# Side-chain replacements in a minibinder against a *Brevibacillus* protein

The target was the permease prefix domain 1-containing protein of *Brevibacillus parabrevis*.

Target sequence: MSQPDKIARYIDEVCKQIASKEIHPAIRLELEGHFAEKIADYRDAGHTKEAVTAQAIAEMGDPVSNR

Starting binder sequence: MSEIERLLREILASDDSDEMIRLQEELAKKIDEKYGGIDPRDDDALRSLKVANNLMSNLVKNQRDKMDRMMRLMKVLAKAALKAIKKIE

Predicted complex (target, then binder):
């Protein structure tokens, strides 16, 4: 699975856990920007796109397993 | 207005990253005191509150140099939590 697909899947899962559907576009917009900045910063430091994506997702935490 | 709702509204009104971090830390403590250990099960509002709170807490814990982006994401998550807490209480 490509790195953009992993981020989109994560954001989709966050939106599924948050019931207020009217806020979902704003959640998606800001999470997309957050991951884009994280990835750019880590890539400037020399890390691979794959490693950076996995780490950025892990730092935000799995929305399904956080009760 | 409850303490949790008040803290969320203060986060939404803040333009200072240090203030938002302090408010988020107090918010997480209050949510944990009242709802910690309670399984949301089918309660969509409680689940939304806990998810938003967890994401805000992880955002603060793992923050980097981009404070403006952190503050914008924090406000979106706080809005979700505010809608949730108003349905819970």
């Amino acid at each position: 699975m490509s790195q953009p697909d992993k981020i989109a899947r994560y954001i989709d899962e966050v939106c599924k856990q948050i019931a207020s559907k009217e806020i979902h576009p704003a959640i998606r917009l800001e999470l997309e920007g957050h991951f884009a900045e994280k990835i750019a910063d880590y890539r400037d430091a020399g890390h691979t796109k794959e490693a950076v994506t996995a780490q950025a997702i892990a730092e935000m935490g799995d929305p399904v397993s956080n009760r | 207005m409850s303490e949790i709702e008040r803290l969320l509204r203060e986060i939404l009104a803040s333009d200072d990253s240090d203030e938002m971090i302090r408010l988020q830390e107090e918010l997480a403590k209050k949510i944990d005191e009242k709802y910690g250990g309670i399984d949301p099960r089918d309660d969509d509002a409680l689940r939304s509150l806990k998810v938003a709170n967890n994401l805000m807490s992880n955002l603060v814990k793992n923050q980097r140099d981009k404070m403006d982006r952190m503050m914008r994401l924090m406000k979106v998550l706080a809005k979700a939590a505010l809608k949730a807490i108003k349905k819970i209480e």

All structures and effects reported here came from computational prediction rather than measurement.

## Helix 4 and its surroundings

The starting binder served as the first baseline, and the first design introduced L73M into its helix 4, where the leucine lay against target E30, L31 and H34. In this variant, the predicted bond with the target was weaker than in the baseline. Methionine reached the same residues, but the backbone of binder N62 lost a hydrogen bond to target K38. The more flexible side chain may have seated the helix less firmly, and leucine was kept.

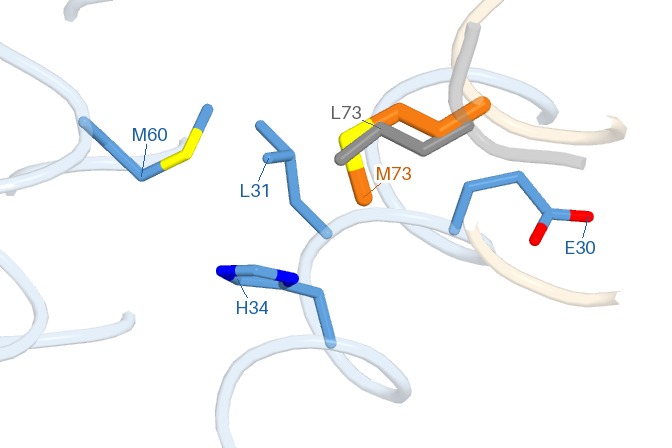
L73M beside target E30, L31, H34 and M60, with the old side chain gray, the new one orange and target residues blue. Each close-up shows one of several predicted models, with close polar atoms joined by dashes; the text follows the consensus of the predictions, so the two can differ.

The next design combined D32R/Q63Y/K83L. Binder D32 in helix 2 and Q63 in helix 3 had no consistent target partner, whereas K83 in helix 4 formed a salt bridge with target E22. Following these replacements, the target was predicted to be bound better than by the baseline. R32 stayed out of contact, Y63 rested against target H34 and hydrogen-bonded to it, and L83 touched target S20 and E22. Binder S48 also gained a hydrogen bond to the backbone of target Q17. The salt bridge appeared dispensable, although no single replacement could be credited. All three entered the baseline.

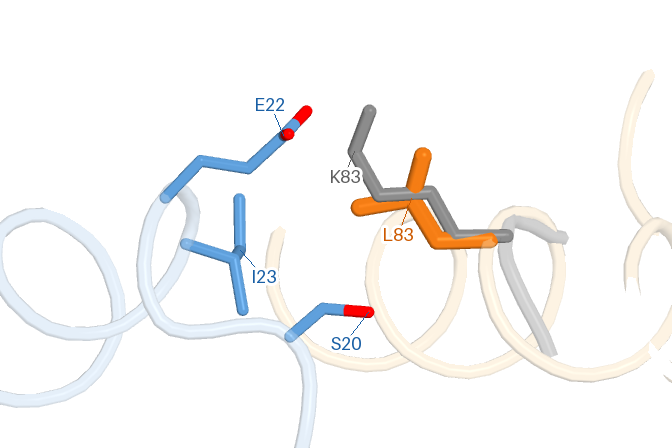
K83L with target S20, E22 and I23.

V51E/V76F/K79N altered binder V51 in helix 3, which touched target Q17, I18, P63 and R67. It also changed helix 4, where V76 met target A26, I27 and E30 and K79 met target I23. Modelled binding strength seemed far lower than for the baseline, and the binder could not be placed reliably. A charge at one valine site or a bulky ring at the other could have spoiled the fit, but their effects were not separated. None was retained.

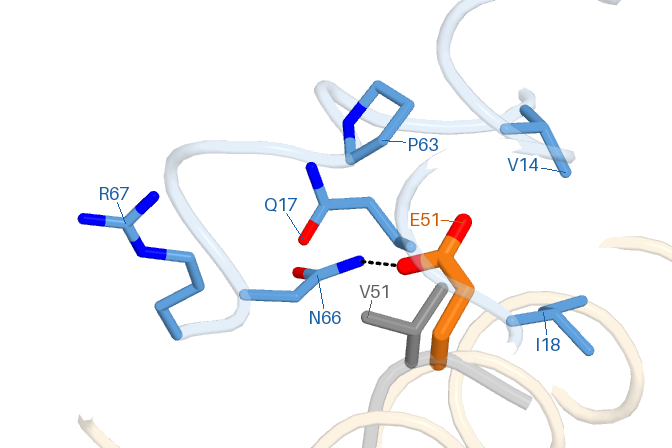
V51E among target V14, Q17, I18, P63, N66 and R67.

## The connecting loop and the ends of the helices

K66F replaced a lysine in the loop between binder helices 3 and 4 that formed a salt bridge with target D41. In this variant, the computed association was far weaker than in the baseline, and no dependable bound arrangement emerged. Phenylalanine cannot pair with a carboxylate and probably suited this charged surface poorly, so the lysine stayed.

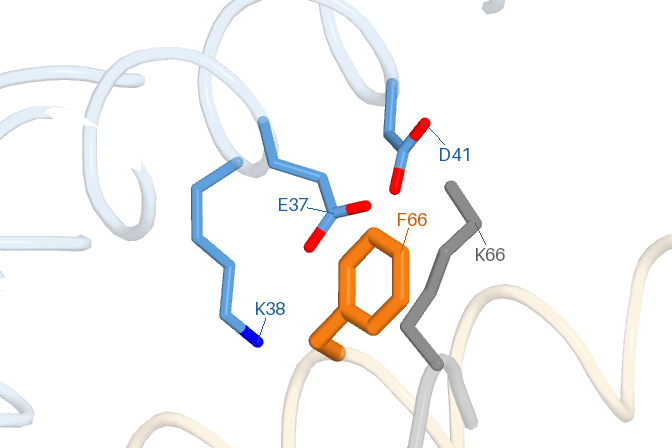
K66F superimposed on the earlier design's pose, near target E37, K38 and D41.

R69S shortened a helix 4 arginine that formed salt bridges with target E30 and E37 and lay along G33 and H34. Following R69S, the target was expected to be bound better than by the baseline. Serine hydrogen-bonded to target E37, while binder Y63 lost contact with target H34 and binder S48 lost its bond to target Q17. These contacts did not explain the gain, although confining a long, charged side chain may have cost more than its salt bridges returned. R69S was carried forward.

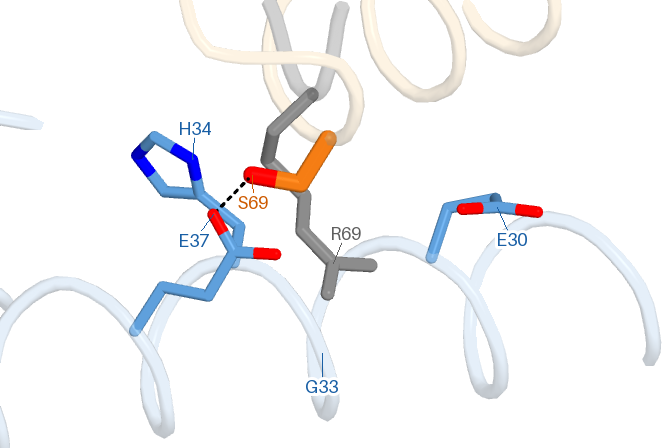
R69S alongside target E30, G33, H34 and E37.

Farther along helix 4, L83W enlarged a leucine that touched target S20 and E22. Predicted binding strength seemed about level with the baseline. Tryptophan met target A19 and S20, binder R47 hydrogen-bonded to the backbone of target Q17, and binder Y63 returned to target H34. This edge of the interface apparently had room for a large ring without rewarding it, and L83 remained.

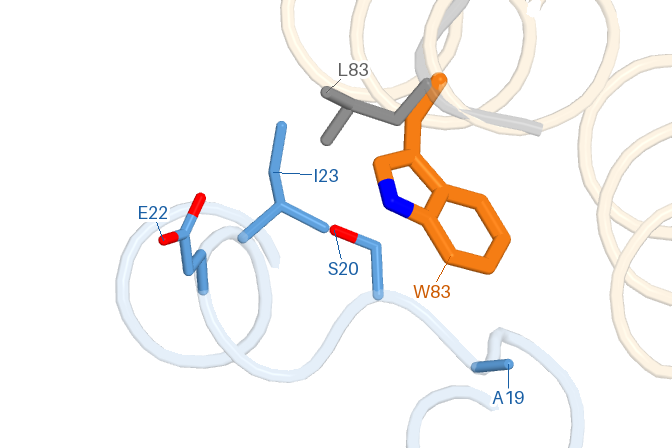
L83W next to target A19, S20, E22 and I23.

N62W changed a helix 3 asparagine that leaned on target E59 and hydrogen-bonded to its backbone. In this variant, the modelled interaction was far weaker than in the baseline. No trustworthy placement was found, so new contacts could not be assigned. The site probably required a small hydrogen-bond donor, whose geometry an indole could not reproduce. The replacement was dropped.

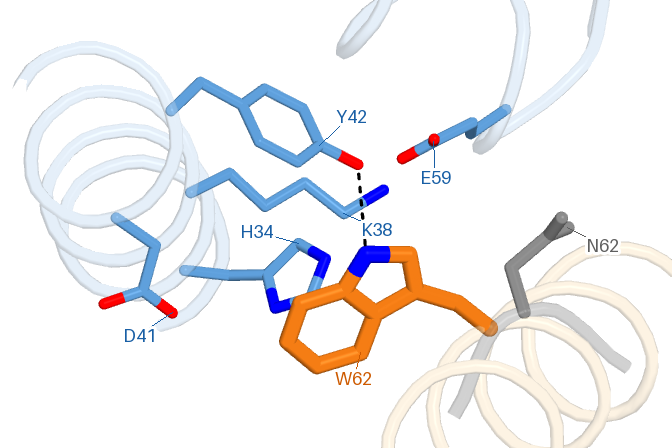
N62W with target H34, K38, D41, Y42 and E59.

## The nonpolar face of helix 3

L55M exchanged a leucine nestled against target V14 and M60. Following L55M, the target was predicted to be bound less well than by the baseline. Methionine kept both partners and also reached target Y10 and L31, while binder R47 and V51 gained contacts with target Q17 and P63, respectively. Leucine's compact, branched shape may have mattered more than reach, and it was retained.

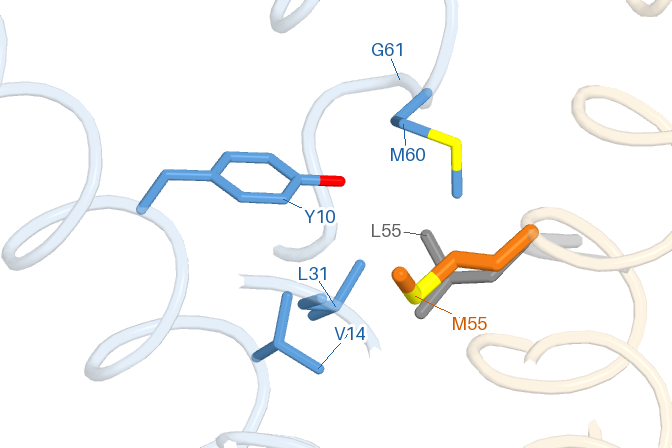
L55M among target Y10, V14, L31, M60 and G61.

V51L lengthened the valine lying against target Q17, I18 and R67. Computed binding strength seemed lower than for the baseline. Leucine added target V14 and P63 but left R67. Binder S48 regained its bond to target Q17, whereas binder K50 lost target R67 and binder N54 lost its hydrogen bond to the backbone of target N66. The extra bulk may have eased helix 3 away from that end of the target. Valine stayed.

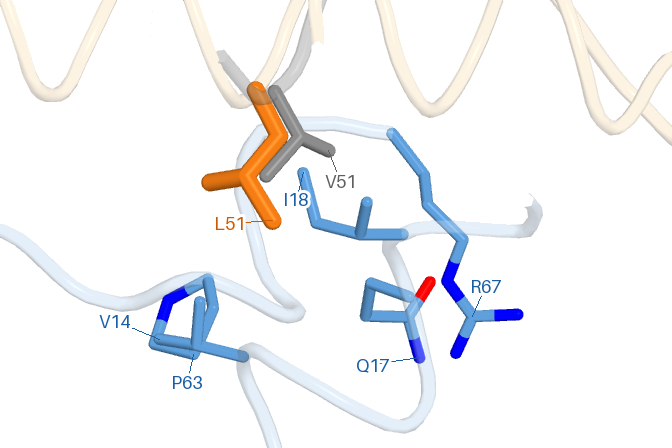
V51L beside target V14, Q17, I18, P63 and R67.

L59H replaced a leucine that only grazed target H34 and M60. In this variant, the predicted bond was far weaker than in the baseline. Histidine was similarly distant, binder Y63 gained hydrogen bonds to target H34 and K38, and binder V51 lost target R67. The contacts did not account for so large an effect, though partial burial of a polar ring was a plausible cause. L59 was kept.

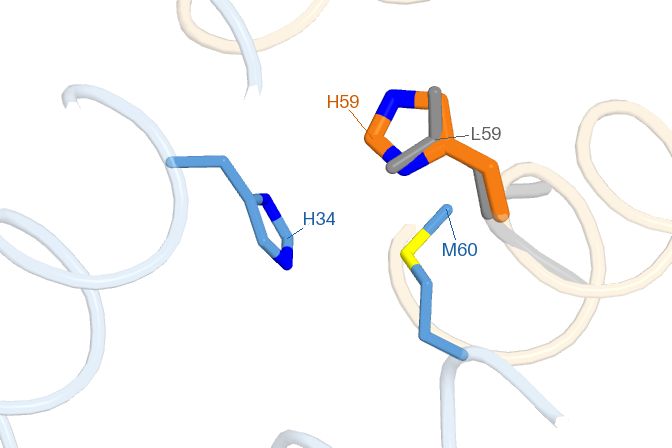
L59H near target H34 and M60.

L55F put an aromatic ring in place of the leucine facing target V14 and M60. Following L55F, the target was expected to be held less well than by the baseline. Phenylalanine additionally touched target G61 and P63, binder L59 and L73 met target M60, and target E37 switched partners from binder S69 to R72. As with methionine, wider contact apparently did not make up for a poorer match in shape, and the baseline was unchanged.

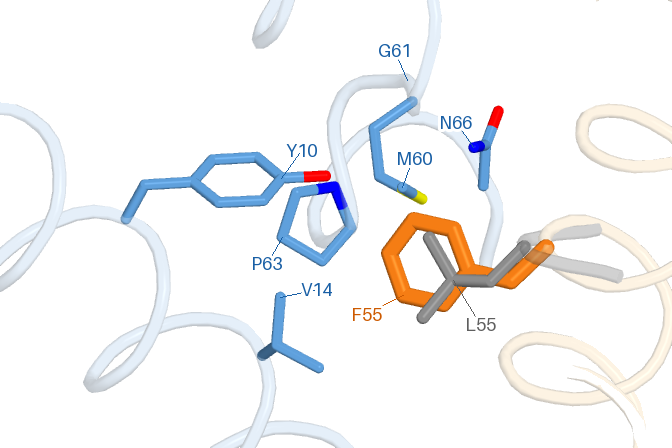
L55F with target Y10, V14, M60, G61, P63 and N66.

## The polar end of helix 3

R64I changed a loop arginine just beyond helix 3 that lay against target Y42 and hydrogen-bonded to it. Modelled binding strength seemed lower than for the baseline. Isoleucine found no lasting partner, binder R47 and V51 parted from target R67, and binder N54 lost its bond to target N66, although binder R72 gained a salt bridge with target E37. The long, polar arginine probably helped to tether this edge, and it was preserved.

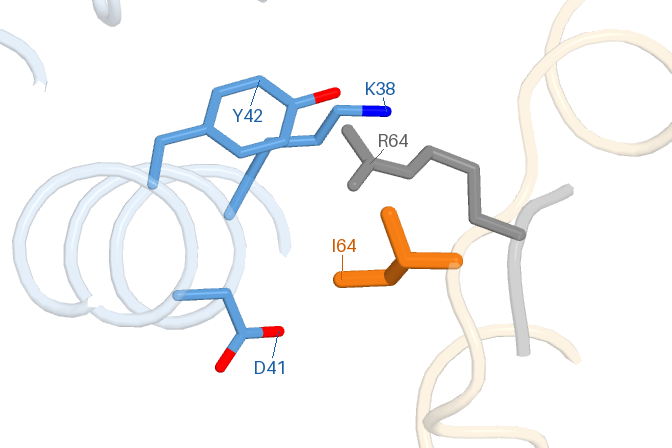
R64I near target K38, D41 and Y42.

N62D substituted a carboxylate for the amide that hydrogen-bonded to the backbone of target E59. In this variant, the computed bond with the target was far weaker than in the baseline. Aspartate still touched that glutamate, but the hydrogen bond gave way to a close approach of negative charges, and binder R47 and V51 lost target R67. Together with N62W, this suggested that the position needed both modest size and a neutral donor. Asparagine remained.

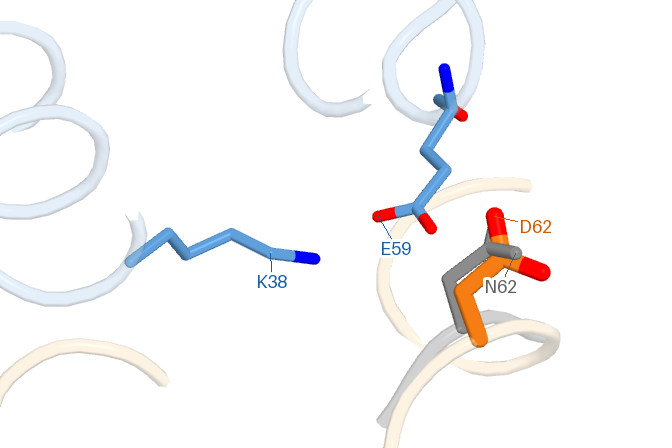
N62D beside target K38 and E59.

## Across helices 3 and 4

M74F replaced a helix 4 methionine that had no persistent contact with the target. Following M74F, the target was predicted to be bound better than by the baseline. Phenylalanine made no such contact either, but binder V51, L59 and Y63 now met target P63, M60 and H34, respectively. Binder V51 left target R67, and binder S69 lost its bond to target E37. The benefit was presumably indirect, perhaps through altered packing between the binder's own helices. M74F joined the baseline.

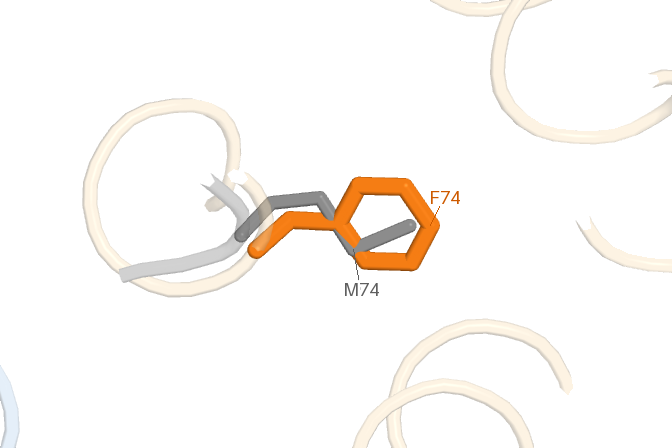
M74F, with no target residue near enough to be drawn.

N58R lengthened a helix 3 asparagine that touched target M60 and hydrogen-bonded to its backbone. Expected binding strength seemed roughly level with the baseline. Arginine stayed against target M60 but bonded instead to the backbone of target A58 and E59. One backbone attachment apparently substituted for another, and N58 was left in place.

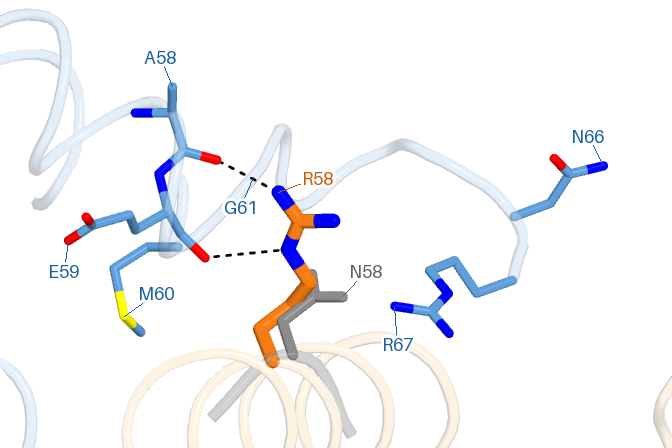
N58R with target A58, E59, M60, G61, N66 and R67.

K79L removed the charge from a helix 4 residue resting on target I23. In this variant, the predicted association was about as strong as in the baseline. Leucine kept that contact, while binder R47 bonded to the backbone of target Q17 and binder V51 regained target R67. Lysine's hydrocarbon stem probably already supplied what leucine offered, and the replacement was not adopted.

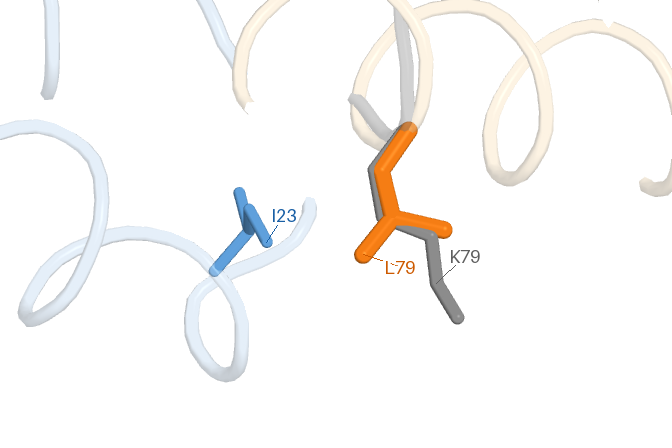
K79L next to target I23.

M70K/K79S/L83Y changed helix 4 where M70 touched target H34, K79 touched target I23, and L83 touched target S20 and E22. Following these replacements, the target was expected to be bound about as well as by the baseline. K70 added a hydrogen bond to target H34 and a salt bridge with target E37, and Y83 lay against target S20 and I23. Binder S79 scarcely reached target I23, and binder A80 lost contact with it. Gains and losses may have cancelled, or each may have mattered little. The baseline stood.

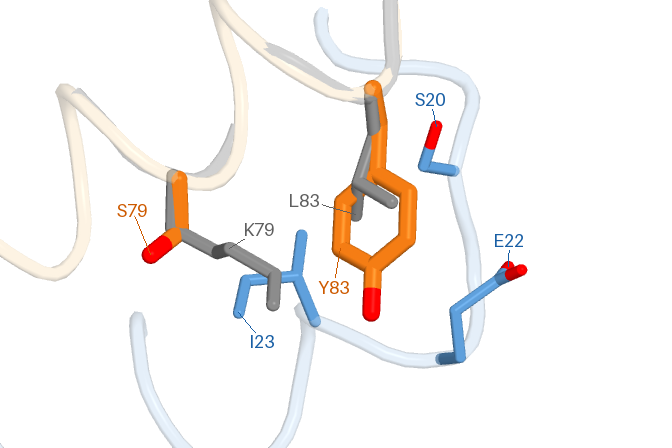
L83Y and K79S with target S20, E22 and I23.

In N58G/V76R/K87R, binder N58 had bonded to the backbone of target M60, V76 had sat among target I23, A26, I27 and E30, and K87 in helix 4 had only brushed target S20. Predicted binding strength seemed far lower than for the baseline. R76 retained only target A26, while G58 and R87 made marginal contact. Despite some new contacts elsewhere, binder V51, L55 and A80 lost target I18, M60 and I23, respectively. A large charged group on a mostly nonpolar patch, or a helix-loosening glycine unable to make the side-chain hydrogen bond, could have been responsible. The combination was discarded.

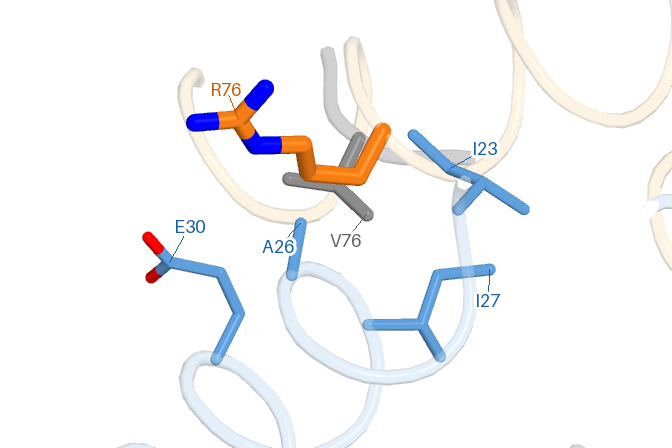
V76R among target I23, A26, I27 and E30.

## The interface as a whole

The best design carried D32R/Q63Y/R69S/M74F/K83L. It was predicted to bind far better than the starting binder, with a confidently modelled interface.

Final binder sequence: MSEIERLLREILASDDSDEMIRLQEELAKKIREKYGGIDPRDDDALRSLKVANNLMSNLVKNYRDKMDSMMRLFKVLAKAALLAIKKIE

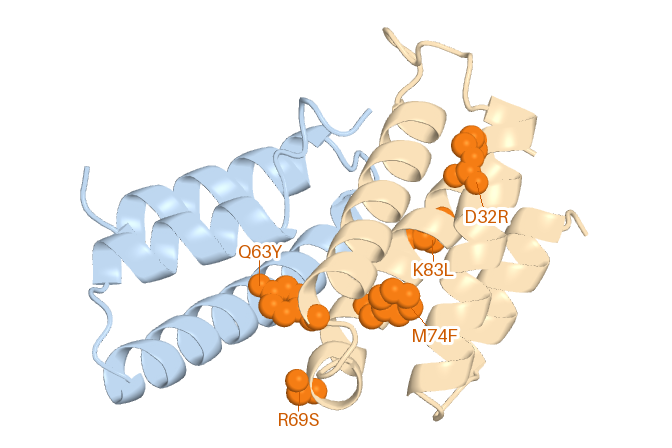
The final complex, with the target pale blue, the binder pale orange and side chains that differ from the start as orange spheres.

The predictions favored a binder whose helices 3 and 4 presented compact aliphatic side chains to the target's nonpolar surface, including V14, I18, I27, L31 and M60. On the binder, this meant valine at 51 and leucine at 55, 59 and 73, where the larger, more flexible or more polar alternatives tried all fared worse. Valine also appeared preferable at 76, although it was replaced only in combination.

Around this core, the predictions favored asparagine at binder position 62 for the backbone of target E59, a donor such as asparagine or arginine at 58, and the long basic residues R64 and K66 in the loop. They preferred serine to arginine at binder position 69 and phenylalanine to methionine at 74, away from direct contact, while 79 and 83 tolerated varied side chains. The clearest things to avoid on the binder were bulk or negative charge at 62, histidine at 59, nonpolar replacements at 64 and 66, and enlargement of core residues merely to touch more of the target.